# A nanobody against a Rickettsiales PIN domain protein

A helical glutamate stands out at this site: in the starting design, a whole stretch of the nanobody's CDR2 loop hydrogen-bonds to it. It belongs to the target, a PIN domain-containing protein from Rickettsiales. All structures and binding changes here are computed predictions, and none has been measured.

Target sequence: MMEDNKNIILDASALIALLGDEKGCEVVEDLLPYAIMSSVNIAEVARFLVSASAMEIDKIQEVIDHLVPSTVPFDNKYAYITANMLSQTKALGLSLGDRACLALAIITGYPVYTADKIWEKLEIENLKVHLIR

Starting nanobody: QVQLVETGGGLVQPGGSLRLSCTASGFKVEGKFLTWYRQAPGKQRELVAVIVGRKDTTNYTDSVRGRFTISRDNTKNMVYLQMNSLKPEDTAVYYCNVIESNSWGQGTQVTVSS

Modelled complex:
Amino acid sequence: MMEDNKNIILDASALIALLGDEKGCEVVEDLLPYAIMSSVNIAEVARFLVSASAMEIDKIQEVIDHLVPSTVPFDNKYAYITANMLSQTKALGLSLGDRACLALAIITGYPVYTADKIWEKLEIENLKVHLIR
Amino acid sequence: QVQLVETGGGLVQPGGSLRLSCTASGFKVEGKFLTWYRQAPGKQRELVAVIVGRKDTTNYTDSVRGRFTISRDNTKNMVYLQMNSLKPEDTAVYYCNVIESNSWGQGTQVTVSS
């Protein structure tokens, strides 16, 4: 992986906004070629598609694989980094998936894009959070 | 309510071209996540192409990349699949789909035969 590139982290809400044609979807569309997502957030998007469509899971996987250029597996080392986000996020009610996304942004140093306005309240050193809307 | 109707299939010789149309009603195609799939006899339905977003971001399965083009006409509320350099292995029933759809339509038959 080359440093000094345009890579960014997407949370599930951002990708769902694109798939559902929600406010901010054009921001996500522009970023999509550079998107990196946690496999935990991929699971959230896949669940959304399972509930919103007639698509079988293998077809959903094909679609997501075609749209999202890079995914990061949620392994043991990543899991403990995610758990360590609790004290900084507890008051905001963020989910496991949200914390996994934030942990990935910390691990990579890349900016993270979200549709969830509550993320503006995060006070985490070296974290760059952008709203898509 | 939400309906997608596929047309434009037919019999064509190898190397030929066809343009499939998907007519949408009950929603506007602009910005929506739409797909073309195909199903050959005895095979599972497979992804062919996707279009998403208001800037018409597209992607294709490898077997059709460079030969097929997905597009849409927001004024006519239609999605297209332009199929060039057709091969016998492209023979299938072709379906379009939108994320909100709960079922598959009838599809349109494409047969590539010499």
């Amino acid at each position: 992986m080359m440093e000094d590139n345009k890579n960014i982290i997407l949370d599930a809400s951002a990708l769902i906004a694109l798939l559902g044609d929600e406010k901010g979807c054009e921001v996500v569309e522009d970023l999509l070629p550079y998107a990196i997502m946690s496999s935990v957030n991929i699971a959230e998007v896949a669940r959304f598609l399972v509930s919103a469509s007639a698509m079988e899971i293998d077809k959903i996987q094909e679609v997501i694989d075609h749209l999202v250029p890079s995914t990061v597996p949620f392994d043991n080392k990543y899991a403990y980094i995610t758990a360590n986000m609790l004290s900084q996020t507890k008051a905001l009610g963020l989910s496991l998936g949200d914390r996994a996304c934030l942990a990935l942004a910390i691990i990579t140093g890349y900016p993270v894009y979200t549709a969830d306005k509550i993320w503006e309240k995060l006070e985490i050193e070296n974290l760059k959070v952008h709203l898509i809307r | 309510q939400v309906q997608l109707v596929e047309t434009g299939g037919g019999l064509v010789q190898p190397g030929g071209s066809l343009r499939l149309s998907c007519t949408a009603s009950g929603f506007k195609v602009e910005g929506k996540f739409l797909t073309w799939y195909r199903q050959a006899p005895g095979k599972q339905r497979e992804l062919v192409a996707v279009i998403v977003g208001r800037k018409d971001t597209t992607n294709y399965t490898d077997s059709v990349r460079g030969r097929f083009t997905i597009s849409r006409d927001n004024t006519k509320n239609m999605v297209y699949l332009q199929m060039n350099s057709l091969k016998p292995e492209d023979t299938a029933v072709y379906y379009c789909n939108v994320i909100e759809s709960n079922s598959w339509g009838q599809g349109t038959q494409v047969t590539v035969s010499s």

Numbering runs sequentially along each chain, without an antibody scheme. The glutamate is target Glu29, whose acidic neighbours are Asp21, Glu26 and Asp30. Each trial makes replacements in the nanobody and is compared with the parent sequence, the best design so far.

## CDR3 and the loops near the acidic patch

Q: In trial 1, is the variant with leucine in place of Ile99 predicted to bind less or more avidly than the parent sequence?

A: About equally avidly, so the parent sequence stays. In CDR3, isoleucine rests against target Phe48 and Leu49, while leucine keeps only Leu49. Similar size and hydrophobicity may explain the tolerance.

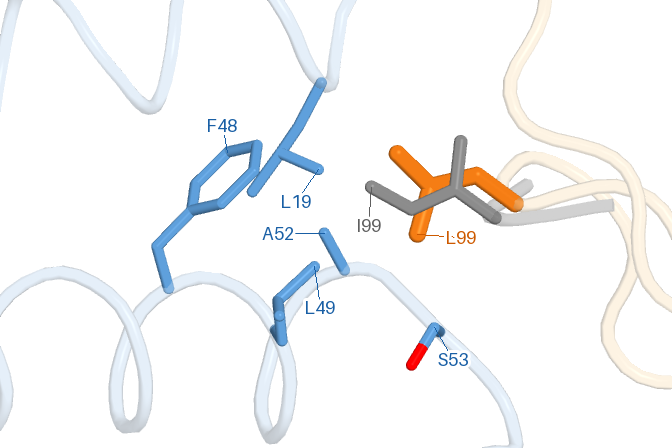
Leucine in place of Ile99 near target Phe48 and Leu49, with the old side chain gray, the new one orange and target residues blue. The close-ups each come from a single predicted structure, whose polar contacts are dashed; only those that persist from model to model count as bonds in the text.

Q: In trial 2, would you expect leucine in place of Arg54 to help the binder engage the target?

A: No, it should hinder engagement greatly, and it is dropped. This CDR2 arginine forms a salt bridge with target Asp21, lies against Glu26 and makes a backbone hydrogen bond to Glu29. The variant cannot be placed reliably. A purely hydrophobic side chain probably sits poorly among these carboxylates.

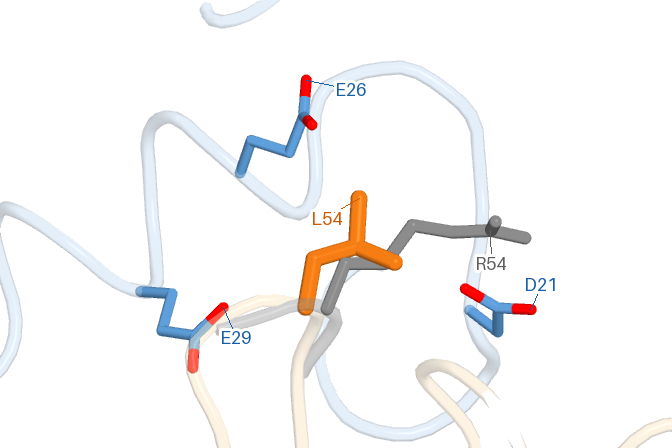
Leucine in place of Arg54, with target Asp21, Glu26 and Glu29.

Q: In trial 3, would leucine in place of Asn102 be a gain or a loss for predicted binding?

A: Neither, and it is not kept. The CDR3 asparagine only grazes target Ala54, and leucine settles against Ser53. Contact with this small polar residue apparently adds little.

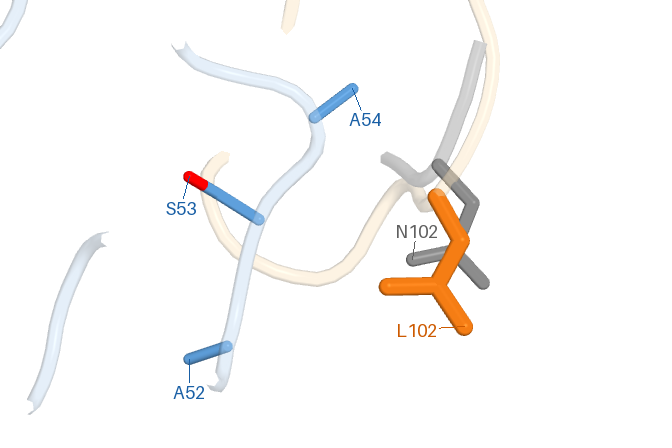
Leucine in place of Asn102, with target Ser53 and Ala54.

Q: In trial 4, does threonine in place of Ile99 make modelled binding less or more avid?

A: Less avid, so isoleucine stays. Threonine gives up target Phe48 and Leu49 and meets Met55 instead. Its hydroxyl is probably a poor match for this hydrophobic surface.

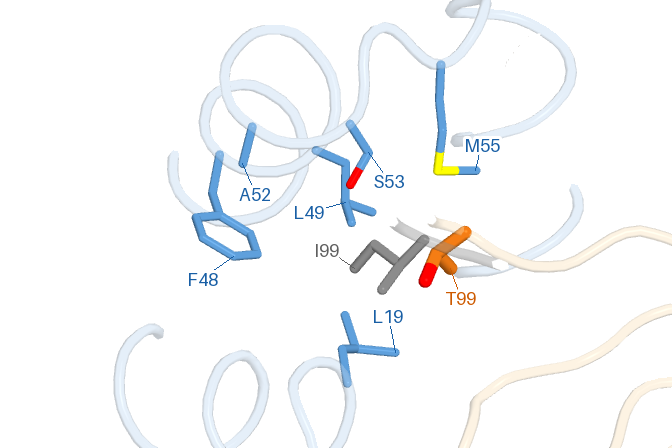
Threonine in place of Ile99, with target Phe48, Leu49 and Met55.

Q: In trial 5, should tyrosines in place of Arg54 and Lys55 help engagement?

A: No, they are predicted to hinder it severely, and both are discarded. The original CDR2 pair forms salt bridges with target Asp21 and Asp30 and backbone hydrogen bonds to Glu29. With tyrosines, no dependable binding arrangement emerges. Lost charge or added bulk could be responsible, at either position.

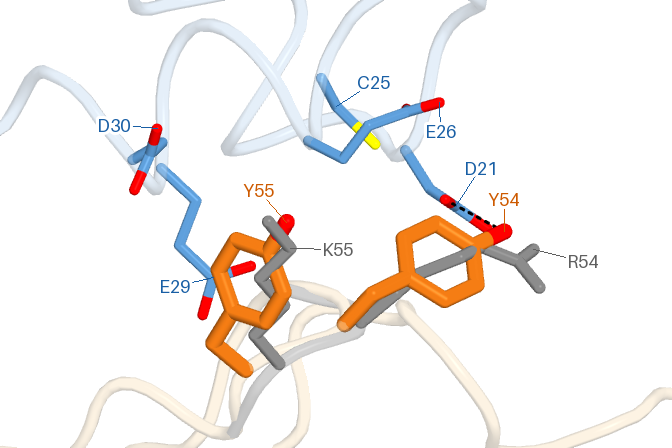
Tyrosines in place of Arg54 and Lys55, with target Asp21, Glu26, Glu29 and Asp30.

Q: In trial 6, would phenylalanine in place of Gly53 be a gain or a loss?

A: A large predicted loss, so glycine remains. It lies in CDR2, just brushing target Leu18 and Glu29, and the variant's position on the target is uncertain. The loop may lack room for a ring, or need a backbone shape that glycine permits.

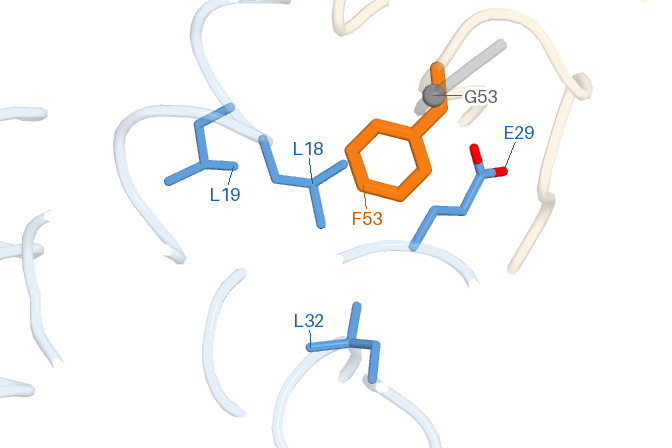
Phenylalanine in place of Gly53, with target Leu18 and Glu29.

Q: In trial 7, with arginine in place of Gly31 and tyrosine in place of Ser101, is binding expected to be less or more avid?

A: Far less avid, and neither is kept. In CDR1, glycine skims target Leu18 and Asp21, whereas arginine forms a salt bridge with Asp21. In CDR3, tyrosine loses serine's backbone-to-backbone hydrogen bond with target Ala54 and finds no lasting contact. Binder Asp56 also loses its bond to target Glu29, while binder Thr61 gains one to His66. Blame cannot be divided, but a new salt bridge clearly guarantees nothing.

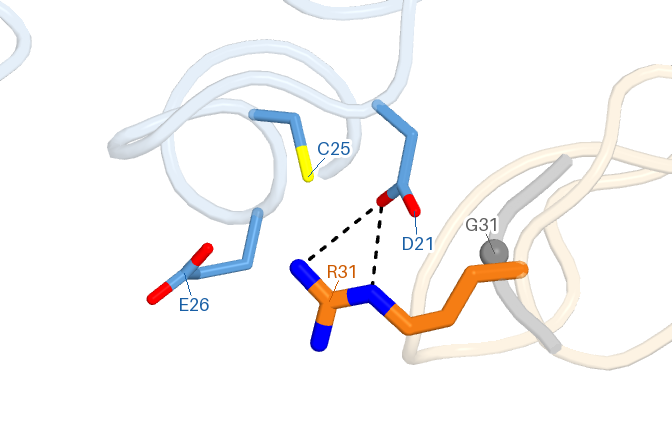
Arginine in place of Gly31, with target Asp21 and Glu26.

## The end of CDR2 and the hydrophobic patch

Q: In trial 8, would you expect glutamine in place of Asn59 to help engagement?

A: Yes, it should help, and this variant becomes the parent sequence. At the end of CDR2, asparagine lies against target His66 and hydrogen-bonds to its backbone. Glutamine bonds to the His66 side chain and the Glu62 backbone, and rests against Val63 and His66, probably thanks to its longer reach.

The whole binder also shifts, which may contribute. Binder Lys32 now meets target Asp21, binder Phe33 trades target Val63 for Leu49, and binder Tyr37 trades target Lys59 for Ala54. Binder Leu47 loses its backbone bond to target Glu62.

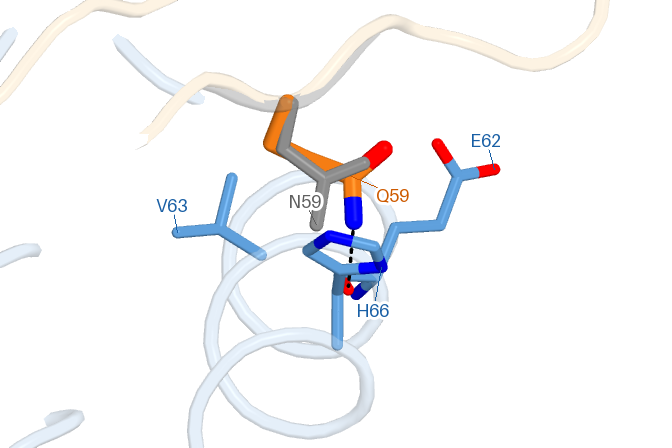
Glutamine in place of Asn59, with target Glu62, Val63 and His66 and the old binder laid onto the new pose.

Q: In trial 9, would valine in place of Ile99 be a gain or a loss?

A: Neither, by prediction, so the parent sequence stands. After the shift, isoleucine touches target Phe48 and Ala52, while valine touches Ala52 and Ser53. Valine is shorter but still nonpolar, which seems to suffice.

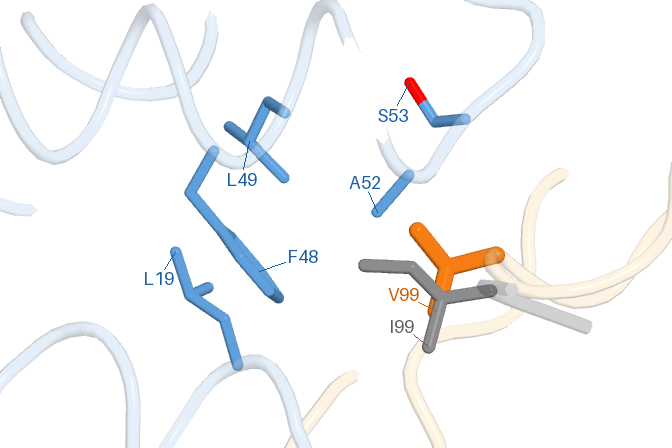
Valine in place of Ile99, with target Phe48, Ala52 and Ser53.

Q: In trial 10, is leucine in place of Ile99 predicted to bind less or more avidly than the current parent sequence?

A: More avidly, and leucine is carried forward. Both side chains touch target Phe48 and Ala52, so the contacts do not explain the gain. Leucine's branching may fit the shifted interface better. The same replacement was neutral in trial 1, so its value appears to depend on context.

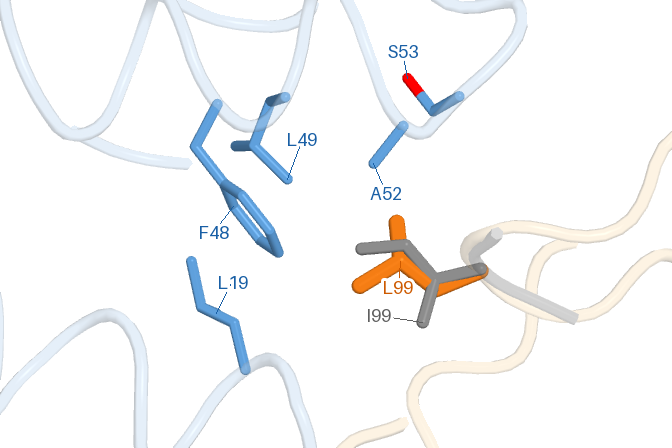
Leucine in place of Ile99, with target Phe48 and Ala52.

## CDR1 and the core of CDR2

Q: In trial 11, should glycine in place of Val29 help engagement?

A: Predicted engagement seems unaffected, so valine stays. This CDR1 valine has no persistent target contact, and glycine only grazes target Asp21. The binder shifts, gaining backbone hydrogen bonds from its Glu30 and Gly31 to Asp21 but losing, among other contacts, the salt bridge from its Lys32. These changes may cancel.

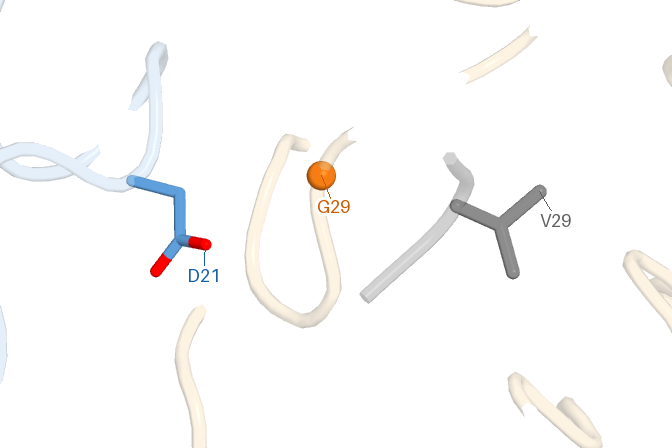
Glycine in place of Val29, with target Asp21 and the old binder laid onto the new pose.

Q: In trial 12, would phenylalanine in place of Val52 be a gain or a loss?

A: A heavy loss in modelled binding, and it is rejected. The CDR2 valine sits against target Leu19, while the ring reaches Leu18, Leu32 and Leu67. The binder moves: its Lys32 loses the salt bridge to target Asp21, and its Phe33 leaves target Leu49 for Val63 and Leu67. The ring suits these leucines chemically but is probably too large.

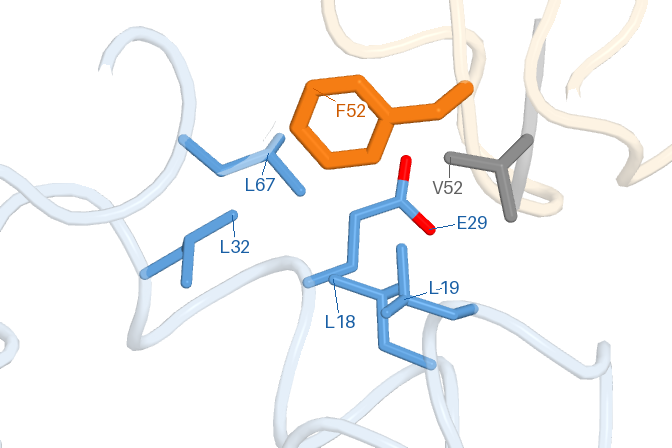
Phenylalanine in place of Val52, with target Leu18, Leu19, Leu32 and Leu67.

Q: In trial 13, does proline in place of Glu30 make predicted binding less or more avid?

A: About equally avid, and it is not adopted. Either residue at this CDR1 position scarcely reaches target Asp21, though binder Lys32 loses some packing there. The position seems too peripheral to matter much.

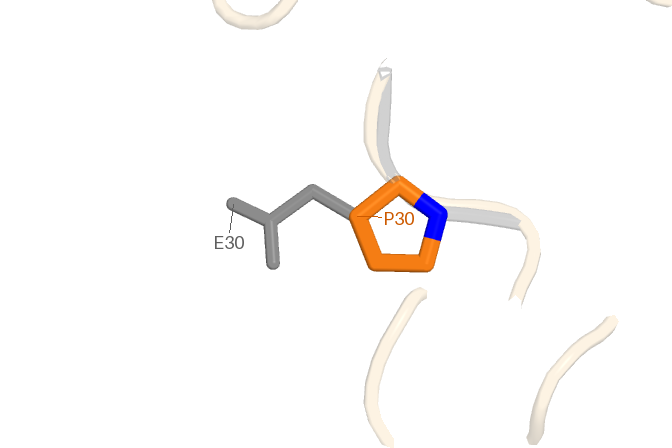
Proline in place of Glu30, with no target residue close enough to draw.

Q: In trial 14, would you expect tyrosine in place of Gly31 and histidine in place of Gly53 to help engagement?

A: No, they should hinder it greatly, so both glycines remain. Gly31 lightly touches target Asp21, and Gly53 does likewise with Leu18 and Glu29. The variant yields no trustworthy complex. Crowding at position 53 would fit trial 6, but this pair cannot isolate it.

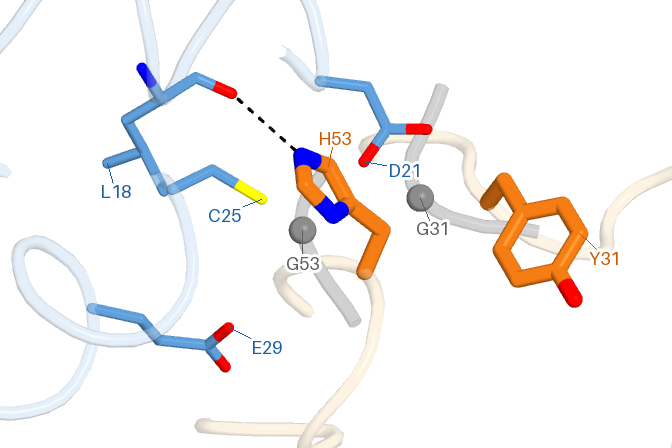
Tyrosine in place of Gly31 and histidine in place of Gly53, with target Leu18, Asp21 and Glu29.

Q: In trial 15, would lysine in place of Arg54 be a gain or a loss?

A: Neither is predicted, and arginine stays. Lysine preserves the salt bridge to target Asp21, the packing against Glu26 and the backbone bond to Glu29. One long, positive side chain apparently serves as well as the other.

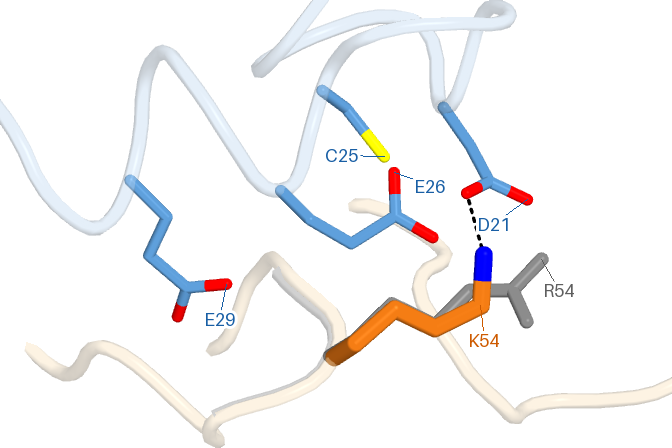
Lysine in place of Arg54, with target Asp21, Glu26 and Glu29.

Q: In trial 16, with methionine in place of Thr57, is binding expected to be less or more avid?

A: Far less avid, so threonine is retained. This CDR2 residue hydrogen-bonds to target Glu29 through both backbone and side chain. Methionine loses those bonds and merely lies against Glu29, Leu32 and Leu67, while binder Arg65 loses its bond to target His66. Hydrophobic contact probably cannot compensate for depriving the carboxylate of a partner.

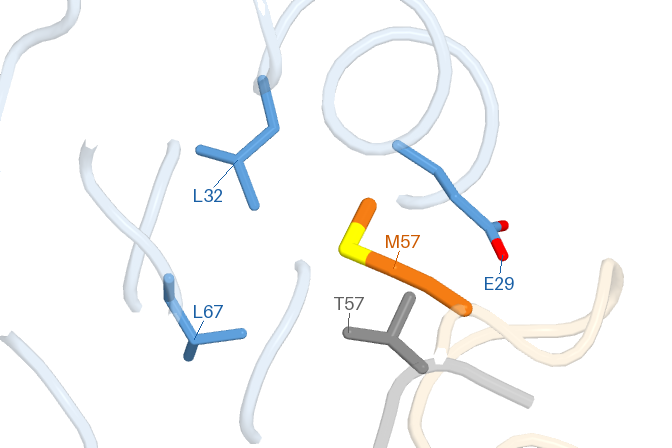
Methionine in place of Thr57, with target Glu29, Leu32 and Leu67.

## CDR2 together with CDR3

Q: In trial 17, should serine in place of Arg54 and phenylalanine in place of Glu100 help engagement?

A: Yes, they are predicted to help, and both enter the parent sequence. Serine gives up the salt bridge to target Asp21 but hydrogen-bonds to Glu26 and Glu29, keeping the backbone bond to Glu29. In CDR3, phenylalanine keeps glutamate's packing and backbone bond with target Ala52 and adds contact with Phe48. Elsewhere, binder Glu46 gains a salt bridge to target Lys59, and binder Asp56 loses its bond to target Glu29.

A hydroxyl suits carboxylates and a ring suits Phe48, but neither replacement can be credited alone. In this combination, position 54 needs no positive charge.

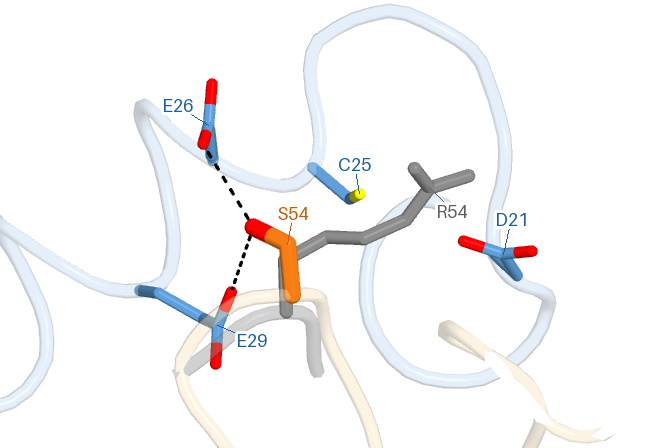
Serine in place of Arg54, with target Asp21, Glu26 and Glu29.

Q: In trial 18, would arginine in place of Val52 and methionine in place of Phe100 be a gain or a loss?

A: A large predicted loss, and both are dropped. Valine nestles against target Leu18 and Leu19, and phenylalanine against Phe48 and Ala52. The variant has no reliable placement. A long, charged side chain among leucines is a plausible cause, though losing the ring may also matter.

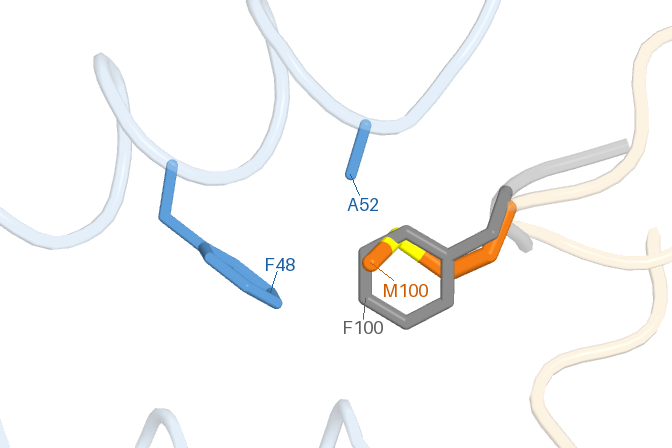
Methionine in place of Phe100, with target Phe48 and Ala52 and the variant laid onto the earlier design's pose.

## The whole interface

The best design comes from trial 17 and carries Ser54, Gln59, Leu99 and Phe100. It is predicted to bind far better than the starting nanobody, through a confidently modelled interface.

Final nanobody: QVQLVETGGGLVQPGGSLRLSCTASGFKVEGKFLTWYRQAPGKQRELVAVIVGSKDTTQYTDSVRGRFTISRDNTKNMVYLQMNSLKPEDTAVYYCNVLFSNSWGQGTQVTVSS

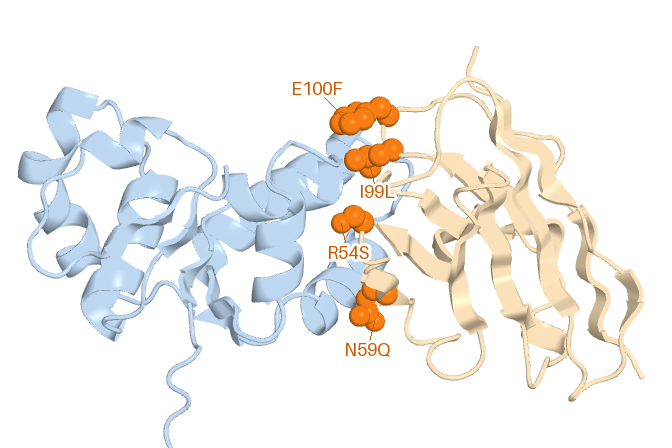
The final complex, with the target pale blue, the binder pale orange and side chains that differ from the start as orange spheres.

At the target's acidic patch, the predictions favor polar partners from CDR2. Binder Thr57 bonds to Glu29, Lys55 pairs with Asp30, and position 54 takes arginine, lysine or, alongside Phe100, serine. From CDR1, Lys32 pairs with target Asp21.

On the nonpolar surfaces, they favor a compact valine at binder position 52 against target Leu18 and Leu19, and Leu99 with Phe100 against target Phe48 and Ala52. Near target Val63 and His66, glutamine is preferred to asparagine at binder position 59. The tested replacements at binder positions 29, 30 and 102 make little difference.

The predictions argue against rings at binder positions 52 and 53, hydrophobic side chains at 54 and 57, and a polar threonine at 99. Gly31 is also safest left alone, although its replacements were tested only in pairs.